Target, small ribosomal subunit protein bS16: MAVRIRLKRFGAKKQPSYRFVVADSREARNGKYIEALGYYNPMTEPATIVVDAEKTREWIKNGALPTESVRMLLVRAGIWDQVKGGRREGSPAKAAEMAAPNATATEAGRPPEA

Starting antibody Fv: VH: EVQLQESGPSLVKPSQTLSLTCSVTGDTITTDFWSWIRKFPGNKLEYMGYIDVFGNAEYHPSLKSRISITRDTSKNQHYLQLSSVTTEDTATYYCANLGNSYWGEGTLVTVSA VL: DIVLTQSPATLSVTPGDSVSLSCRASQSLGNKLHWYQQKSHESPRLLIKYASTRESGIPSRFSGSGSGTDFTLSINSVETEDFGMYFCQQAKDAIRTFGGGTKLEIK

Here is the predicted structure of the unmutated complex.
Amino acid sequence: MAVRIRLKRFGAKKQPSYRFVVADSREARNGKYIEALGYYNPMTEPATIVVDAEKTREWIKNGALPTESVRMLLVRAGIWDQVKGGRREGSPAKAAEMAAPNATATEAGRPPEA
Amino acid sequence: EVQLQESGPSLVKPSQTLSLTCSVTGDTITTDFWSWIRKFPGNKLEYMGYIDVFGNAEYHPSLKSRISITRDTSKNQHYLQLSSVTTEDTATYYCANLGNSYWGEGTLVTVSA
Amino acid sequence: DIVLTQSPATLSVTPGDSVSLSCRASQSLGNKLHWYQQKSHESPRLLIKYASTRESGIPSRFSGSGSGTDFTLSINSVETEDFGMYFCQQAKDAIRTFGGGTKLEIK
Repeated sequence: MAVRIRLKRFGAKKQPSYRFVVADSREARNGKYIEALGYYNPMTEPATIVVDAEKTREWIKNGALPTESVRMLLVRAGIWDQVKGGRREGSPAKAAEMAAPNATATEAGRPPEA
Repeated sequence: EVQLQESGPSLVKPSQTLSLTCSVTGDTITTDFWSWIRKFPGNKLEYMGYIDVFGNAEYHPSLKSRISITRDTSKNQHYLQLSSVTTEDTATYYCANLGNSYWGEGTLVTVSA
Repeated sequence: DIVLTQSPATLSVTPGDSVSLSCRASQSLGNKLHWYQQKSHESPRLLIKYASTRESGIPSRFSGSGSGTDFTLSINSVETEDFGMYFCQQAKDAIRTFGGGTKLEIK
């Protein structure tokens, strides 16, 4: 089982926005998540990317796997080198431990505003 | 420098499918929304739709039954298909990234017998 | 569906004149209204974002005002390079819409 860093859709149907979330890969993309790391609003000019780099680095260090979309947005935000640089081969079991059912789901990212 | 370029046939017969390619250089198409917009001969603009970071598309309601926007991330291209065209679909077609104000040069597509 | 009505359809002016272009929305946009310029044989160019914020590289003779449903693009002392089409665009919805345009032409 794997813990992923992925986008979760928020916002109204006509005003999409996203959160960067840590989730069990078996959860549906828009299902429950363990922790929010930030948000992405593609509707702003320019698009807004806000990510907690320290939390993101810690999850990646412990074996959480960013999706392709997350990695590309972190590159665009200019923080990929910082968060990948903390990359140690953490076991998938350690990331799964951090994701255990007793872990608190959190809303760390800010909800999108229209 | 980011560049967008539209390509495809300049003449399409009525009832056929219009197919266009947007080639993007200098940026990766998976990091933003990419749009298709067209300008009619009377200088009216229509926003046709976009493809999001997941590769899912959303369309103007008036076009939804006959439009498709797709991508190929390995070629860094996105595509427009518009089926069952009529002469009213004659326009200059643009691909764009509105969030960063990137526009292609546009390509004129004429629909005629 | 958000409708944008631009007026006038055509403005005929002499270089040096100052002009105002109007855009009215069928529902409140807050400040989520952008202005584009399109000259002959060119792609649209963003002039003003969020009703009043000038895009980088746009001359200071261009300014935008308004909020809600009534918006104005002003050009102080039109230059020969300014002739062409001007469009407002609502950015409240992800599926954007454009106004019908105002043609700025030489008198």

The site combines a strand surface (L7, Y18, Y40), a helical face (M72, L73, R76) and loops carrying K14, P16, R29 and P42 through E45. Target residues have no prefix; antibody residues take H: or L: and are numbered sequentially along each chain. Every structure and binding effect here is a model's presumably reasonable guess, not a measurement. Each mutant is compared with the parent, the best design so far.

## Mutant 1

Problem: What does L:K32R, in CDR-L1, do?

Solution: Predicted binding is weaker. The lysine has no consistent target contact, and with arginine the model cannot place the antibody confidently. The contacts offer no explanation.

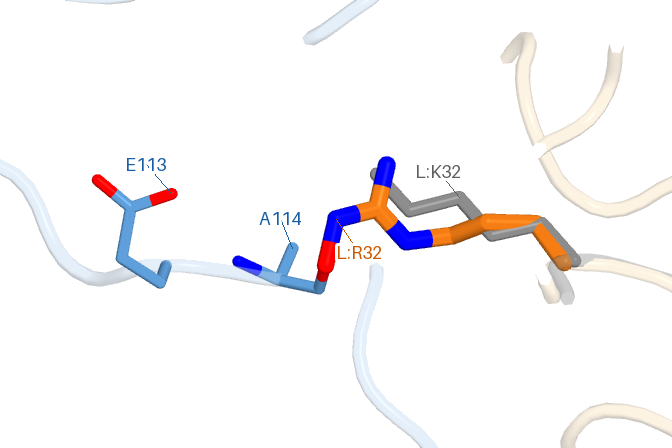
L:K32R near E113 and A114, with the old side chain in gray, the new in orange and target residues in blue. These views use one predicted model apiece and draw its polar contacts as dashes; the description keeps to bonds found in a majority of the models.

## Mutant 2

Problem: How does H:G99R, in CDR-H3, fare?

Solution: Predicted binding is much weaker, with no reliable pose. The glycine just grazes T44, E45 and P46. Arginine might seem a partner for E45, but is probably too large to fit beside this loop.

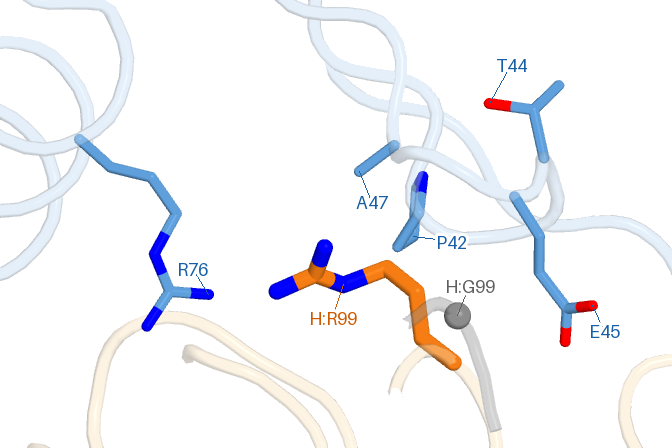
H:G99R with P42, T44, E45, A47 and R76.

## Mutant 3

Problem: What happens when H:T28I and H:F33L, in CDR-H1, are combined with H:G99S?

Solution: Predicted binding is much stronger, and this becomes the parent. H:I28 keeps threonine's contact with M72 and also reaches E68. H:L33 stays against P16 and P42 but leaves Y18, while H:S99 extends glycine's light touch to P42 and A47. A backbone hydrogen bond to Y40 shifts from H:T31 to H:D32. The loops may fit more snugly, but this mutant cannot apportion the credit.

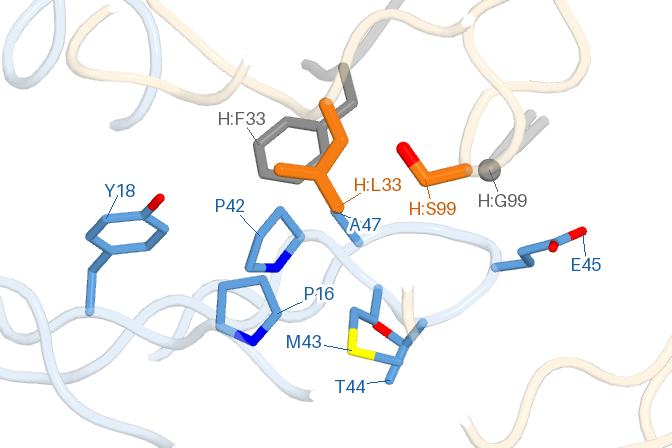
H:F33L and H:G99S with P16, Y18, P42, T44 and E45.

## Mutant 4

Problem: What is the effect of H:F54L, in CDR-H2?

Solution: It weakens predicted binding. Phenylalanine lies against L7, R9, Y18 and R29, whereas leucine reaches only L7 and Y18. An aromatic face suits arginine's flat, charged tip, which may be what leucine cannot replace.

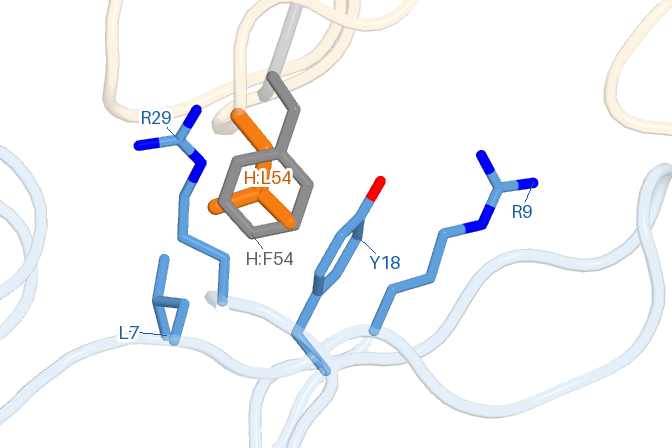
H:F54L with L7, R9, Y18 and R29.

## Mutant 5

Problem: Where does H:T30I, in CDR-H1, lead?

Solution: Predicted binding is stronger, so the mutation is carried forward. Threonine hydrogen-bonds to S69 through both side chain and backbone; isoleucine instead rests against E68 and S69. Covering this helix surface apparently outweighs a hydroxyl bond that water can also supply.

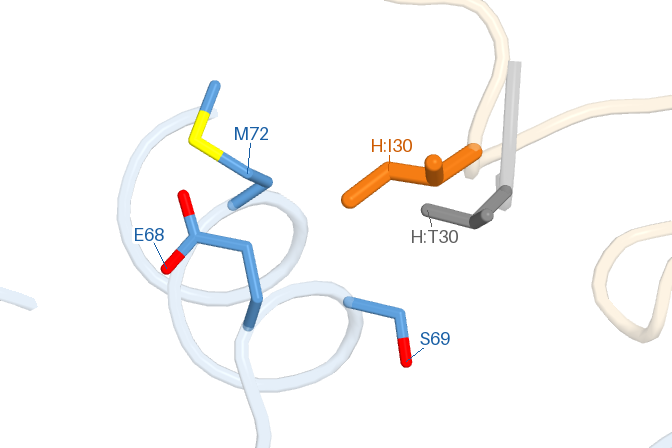
H:T30I with E68, S69 and M72.

## Mutant 6

Problem: How does the interface take H:V53D, in CDR-H2?

Solution: Predicted binding becomes much weaker. Valine sits against Y18; aspartate keeps that contact and even adds a hydrogen bond to Y40. The likely cost is stripping water from a charge between aromatic rings.

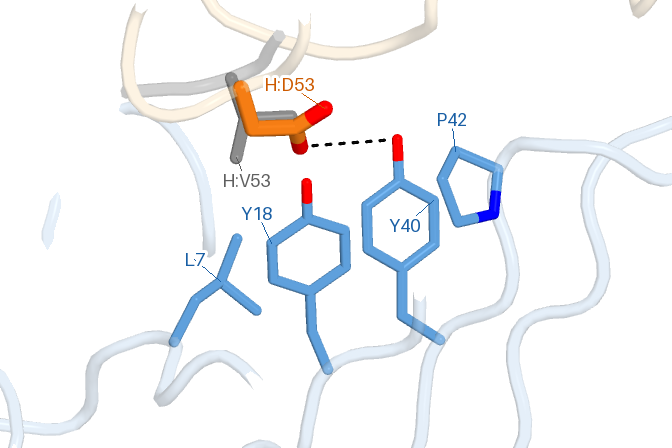
H:V53D with L7, Y18, Y40 and P42.

## Mutant 7

Problem: What does H:S99G, restoring the original CDR-H3 residue, do?

Solution: Predicted binding is weaker. Serine brushes P42 and T44 through A47, while glycine touches only P42 and E45, and H:D32 loses its backbone bond to Y40. Serine may fill a small gap or steady the loop, and likely contributed to mutant 3's gain.

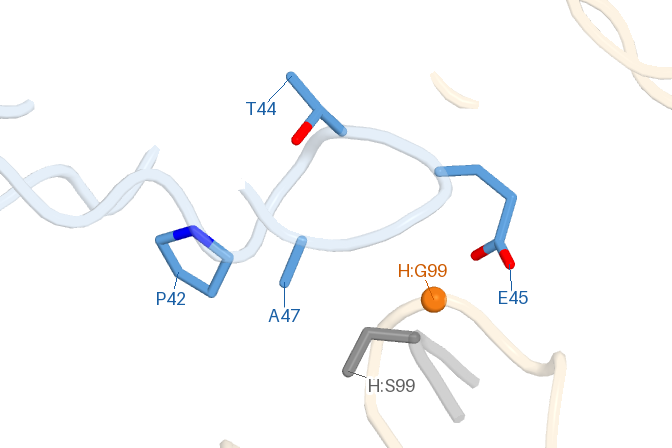
H:S99G with P42, T44, E45 and A47.

## Mutant 8

Problem: How does H:T31I, in CDR-H1, compare?

Solution: Stronger predicted binding makes this the new parent. Threonine contacts S69 and L73 and hydrogen-bonds to R76. Isoleucine gives up that bond but adds M72 to the packing. A nonpolar side chain plausibly suits the greasy patch formed by M72 and L73.

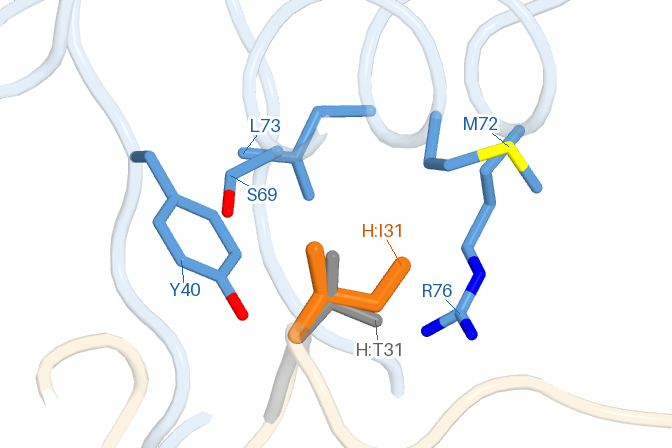
H:T31I with S69, M72, L73 and R76.

## Mutant 9

Problem: What comes of combining H:I30K, H:D52P and L:Y50P, across CDR-H1, CDR-H2 and CDR-L2?

Solution: Predicted binding is far weaker, and the pose is uncertain. In the parent, H:I30 meets E68 and S69, H:D52 skims Y18, and L:Y50 holds E45. Lysine puts a charge at a packing position and prolines can distort loops, but no single mutation can be blamed.

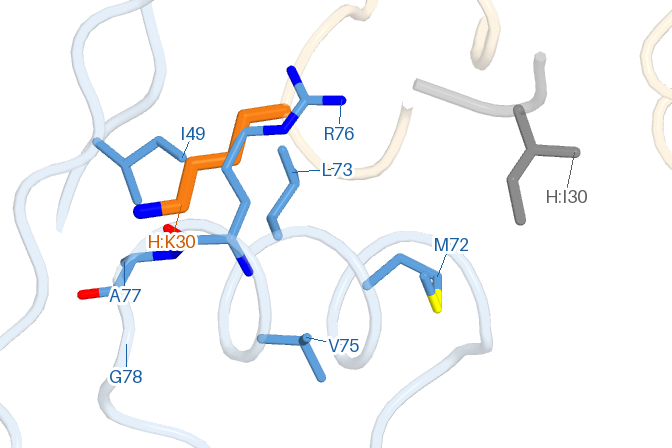
H:I30K, with the mutant laid onto the parent's pose, near M72, L73, V75 and R76.

## Mutant 10

Problem: What do H:L33N, H:F54E and H:S99G, one in each heavy-chain CDR, do together?

Solution: They make predicted binding much weaker. Asparagine only grazes P42, where leucine packed. Glutamate keeps L7 but loses phenylalanine's Y18 and R29, and glycine slips away from P42. The salt bridge from H:D27 to R76 also goes. Lost nonpolar packing is a likely cause, though the mutations' shares are unknown.

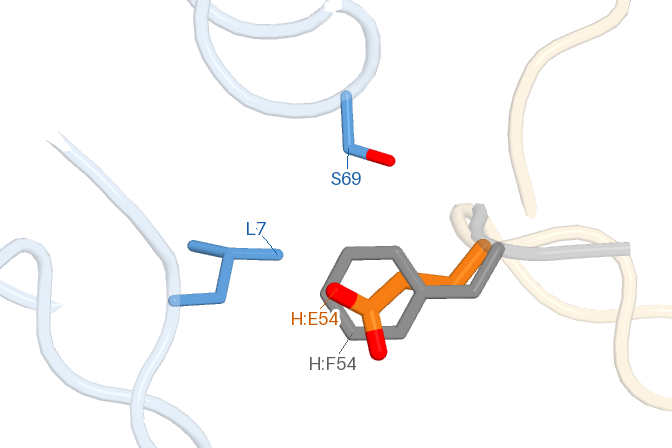
H:F54E near L7 and S69, with the parent laid onto the mutant's pose.

## Mutant 11

Problem: How does H:S99G alone fare now that the parent carries H:I31?

Solution: This time predicted binding is much weaker. Serine's light contact along the loop shrinks to E45 alone. H:D32 again loses its bond to Y40, and L:R96 loses one to the M43 backbone. Serine seems to help position the surrounding contacts.

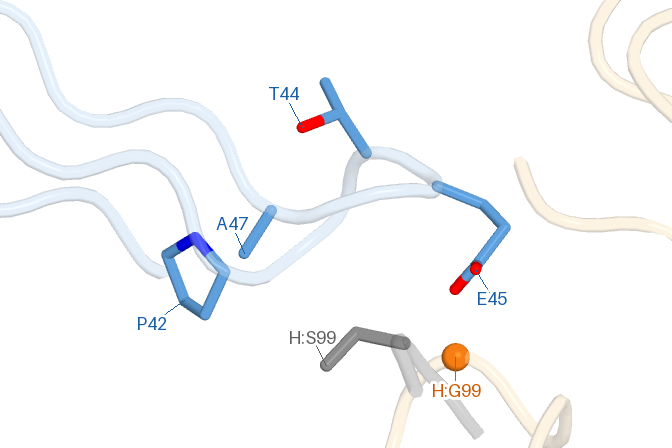
H:S99G with P42, T44, E45 and A47.

## Mutant 12

Problem: What follows from L:Y50F, in CDR-L2?

Solution: The result is weaker predicted binding. The ring still leans on E45, but without the hydroxyl it cannot hydrogen-bond to that residue's backbone. The bond from L:R96 to M43 also disappears. The hydroxyl probably helps anchor this target loop.

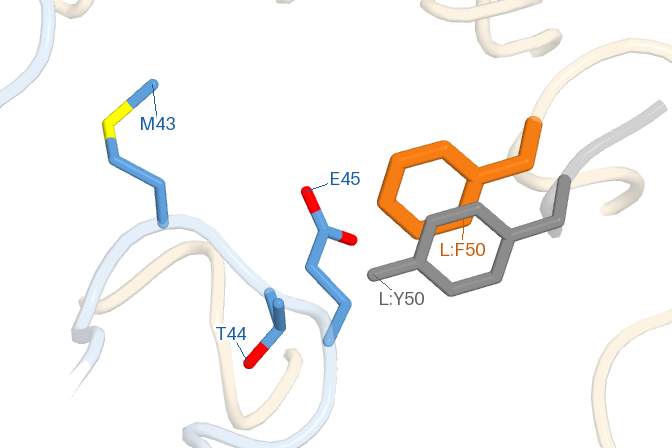
L:Y50F with M43, T44 and E45.

## Mutant 13

Problem: What does H:V53I, in CDR-H2, change?

Solution: Predicted binding weakens. In this parent, valine nestles among L7, Y18 and Y40. Isoleucine loses Y40, and a new salt bridge from H:D52 to R9 does not compensate. The spot appears to select for size as well as nonpolar character.

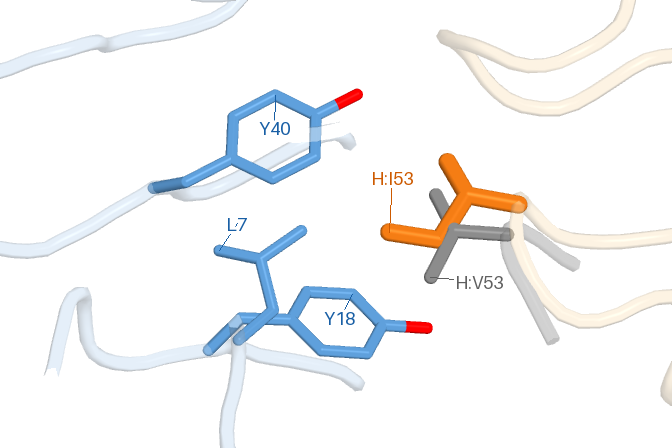
H:V53I with L7, Y18 and Y40.

## Mutant 14

Problem: What is the effect of H:S99R, in CDR-H3?

Solution: Predicted binding is far weaker. Serine's light contacts give way to a complex the model cannot settle on. As in mutant 2, there is probably too little room for arginine.

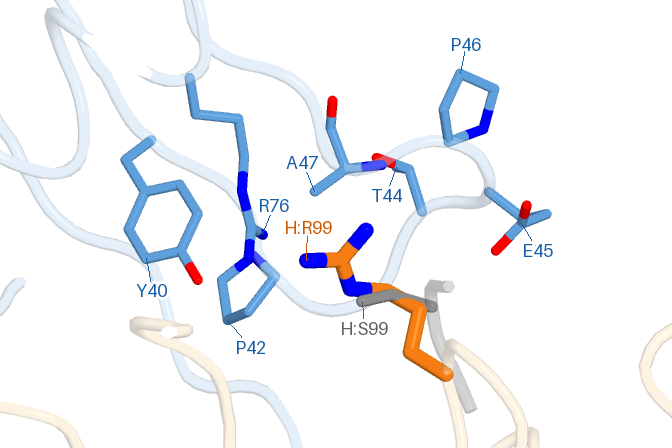
H:S99R with Y40, P42, T44, E45 and R76.

## Mutant 15

Problem: How does L:D93E, in CDR-L3, compare?

Solution: Predicted binding is about the same, and the parent stays. Either acid rests against K14, so the extra length seems to matter little.

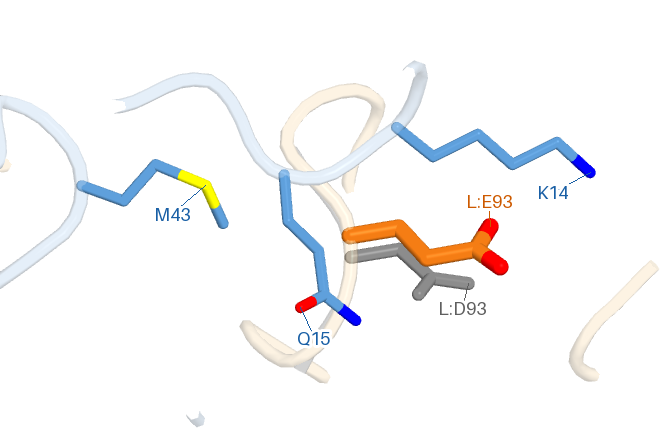
L:D93E with K14, Q15 and M43.

## Mutant 16

Problem: What happens with H:I30T, H:F54E and H:S99G together, across the heavy-chain CDRs?

Solution: Much weaker predicted binding follows. Threonine loses isoleucine's hold on E68 and S69, and glycine loses touch with P42. Glutamate gives up Y18 but forms a salt bridge with R29 and a hydrogen bond to S69. These polar gains do not rescue the combination, although glutamate's own effect is not isolated.

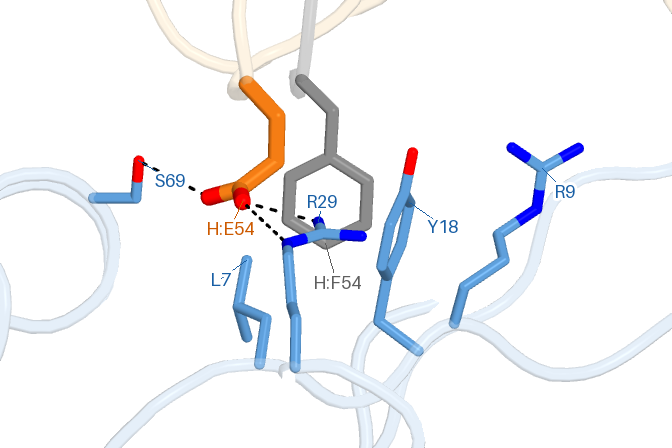
H:F54E with L7, R9, Y18, R29 and S69.

## The best design

Mutant 8 is the best overall, carrying H:T28I, H:T30I, H:T31I, H:F33L and H:G99S with an unchanged light chain. Its interface is confidently modelled, and its predicted binding is much stronger than the starting antibody's.

Final sequence: VH: EVQLQESGPSLVKPSQTLSLTCSVTGDIIIIDLWSWIRKFPGNKLEYMGYIDVFGNAEYHPSLKSRISITRDTSKNQHYLQLSSVTTEDTATYYCANLSNSYWGEGTLVTVSA VL: DIVLTQSPATLSVTPGDSVSLSCRASQSLGNKLHWYQQKSHESPRLLIKYASTRESGIPSRFSGSGSGTDFTLSINSVETEDFGMYFCQQAKDAIRTFGGGTKLEIK

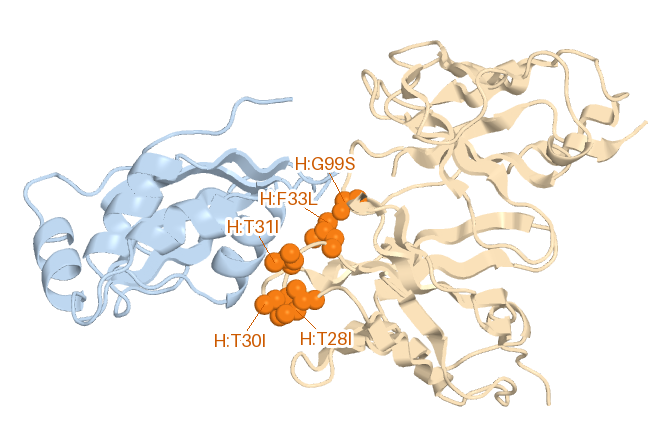
The final complex, with the target in pale blue, the antibody in pale orange and the mutated side chains as orange spheres.

## What this target wants

The predictions favor nonpolar side chains along the target helix from E68 to L73. Isoleucine beats threonine at H:30 and H:31, even at the price of hydrogen bonds. H:I28 against M72 and H:L33 against P42 fit this taste for packing, though neither is tested alone. On the strand surface, the predictions prefer a compact valine at H:53 and an aromatic ring at H:54 that reaches L7, Y18 and R29.

Beside the loop from P42 to A47, they favor a small serine at H:99 and a tyrosine at L:50 that bonds to the E45 backbone. H:D27 and H:D32 pair with R76 and CDR-L3 meets K14 through P16 and M43, though only L:93 is probed among these contacts, accepting either acid.

The changes to avoid, by these predictions, are charge or extra bulk at H:53, glycine or arginine at H:99, arginine at L:32, and loss of the H:54 ring or the L:50 hydroxyl.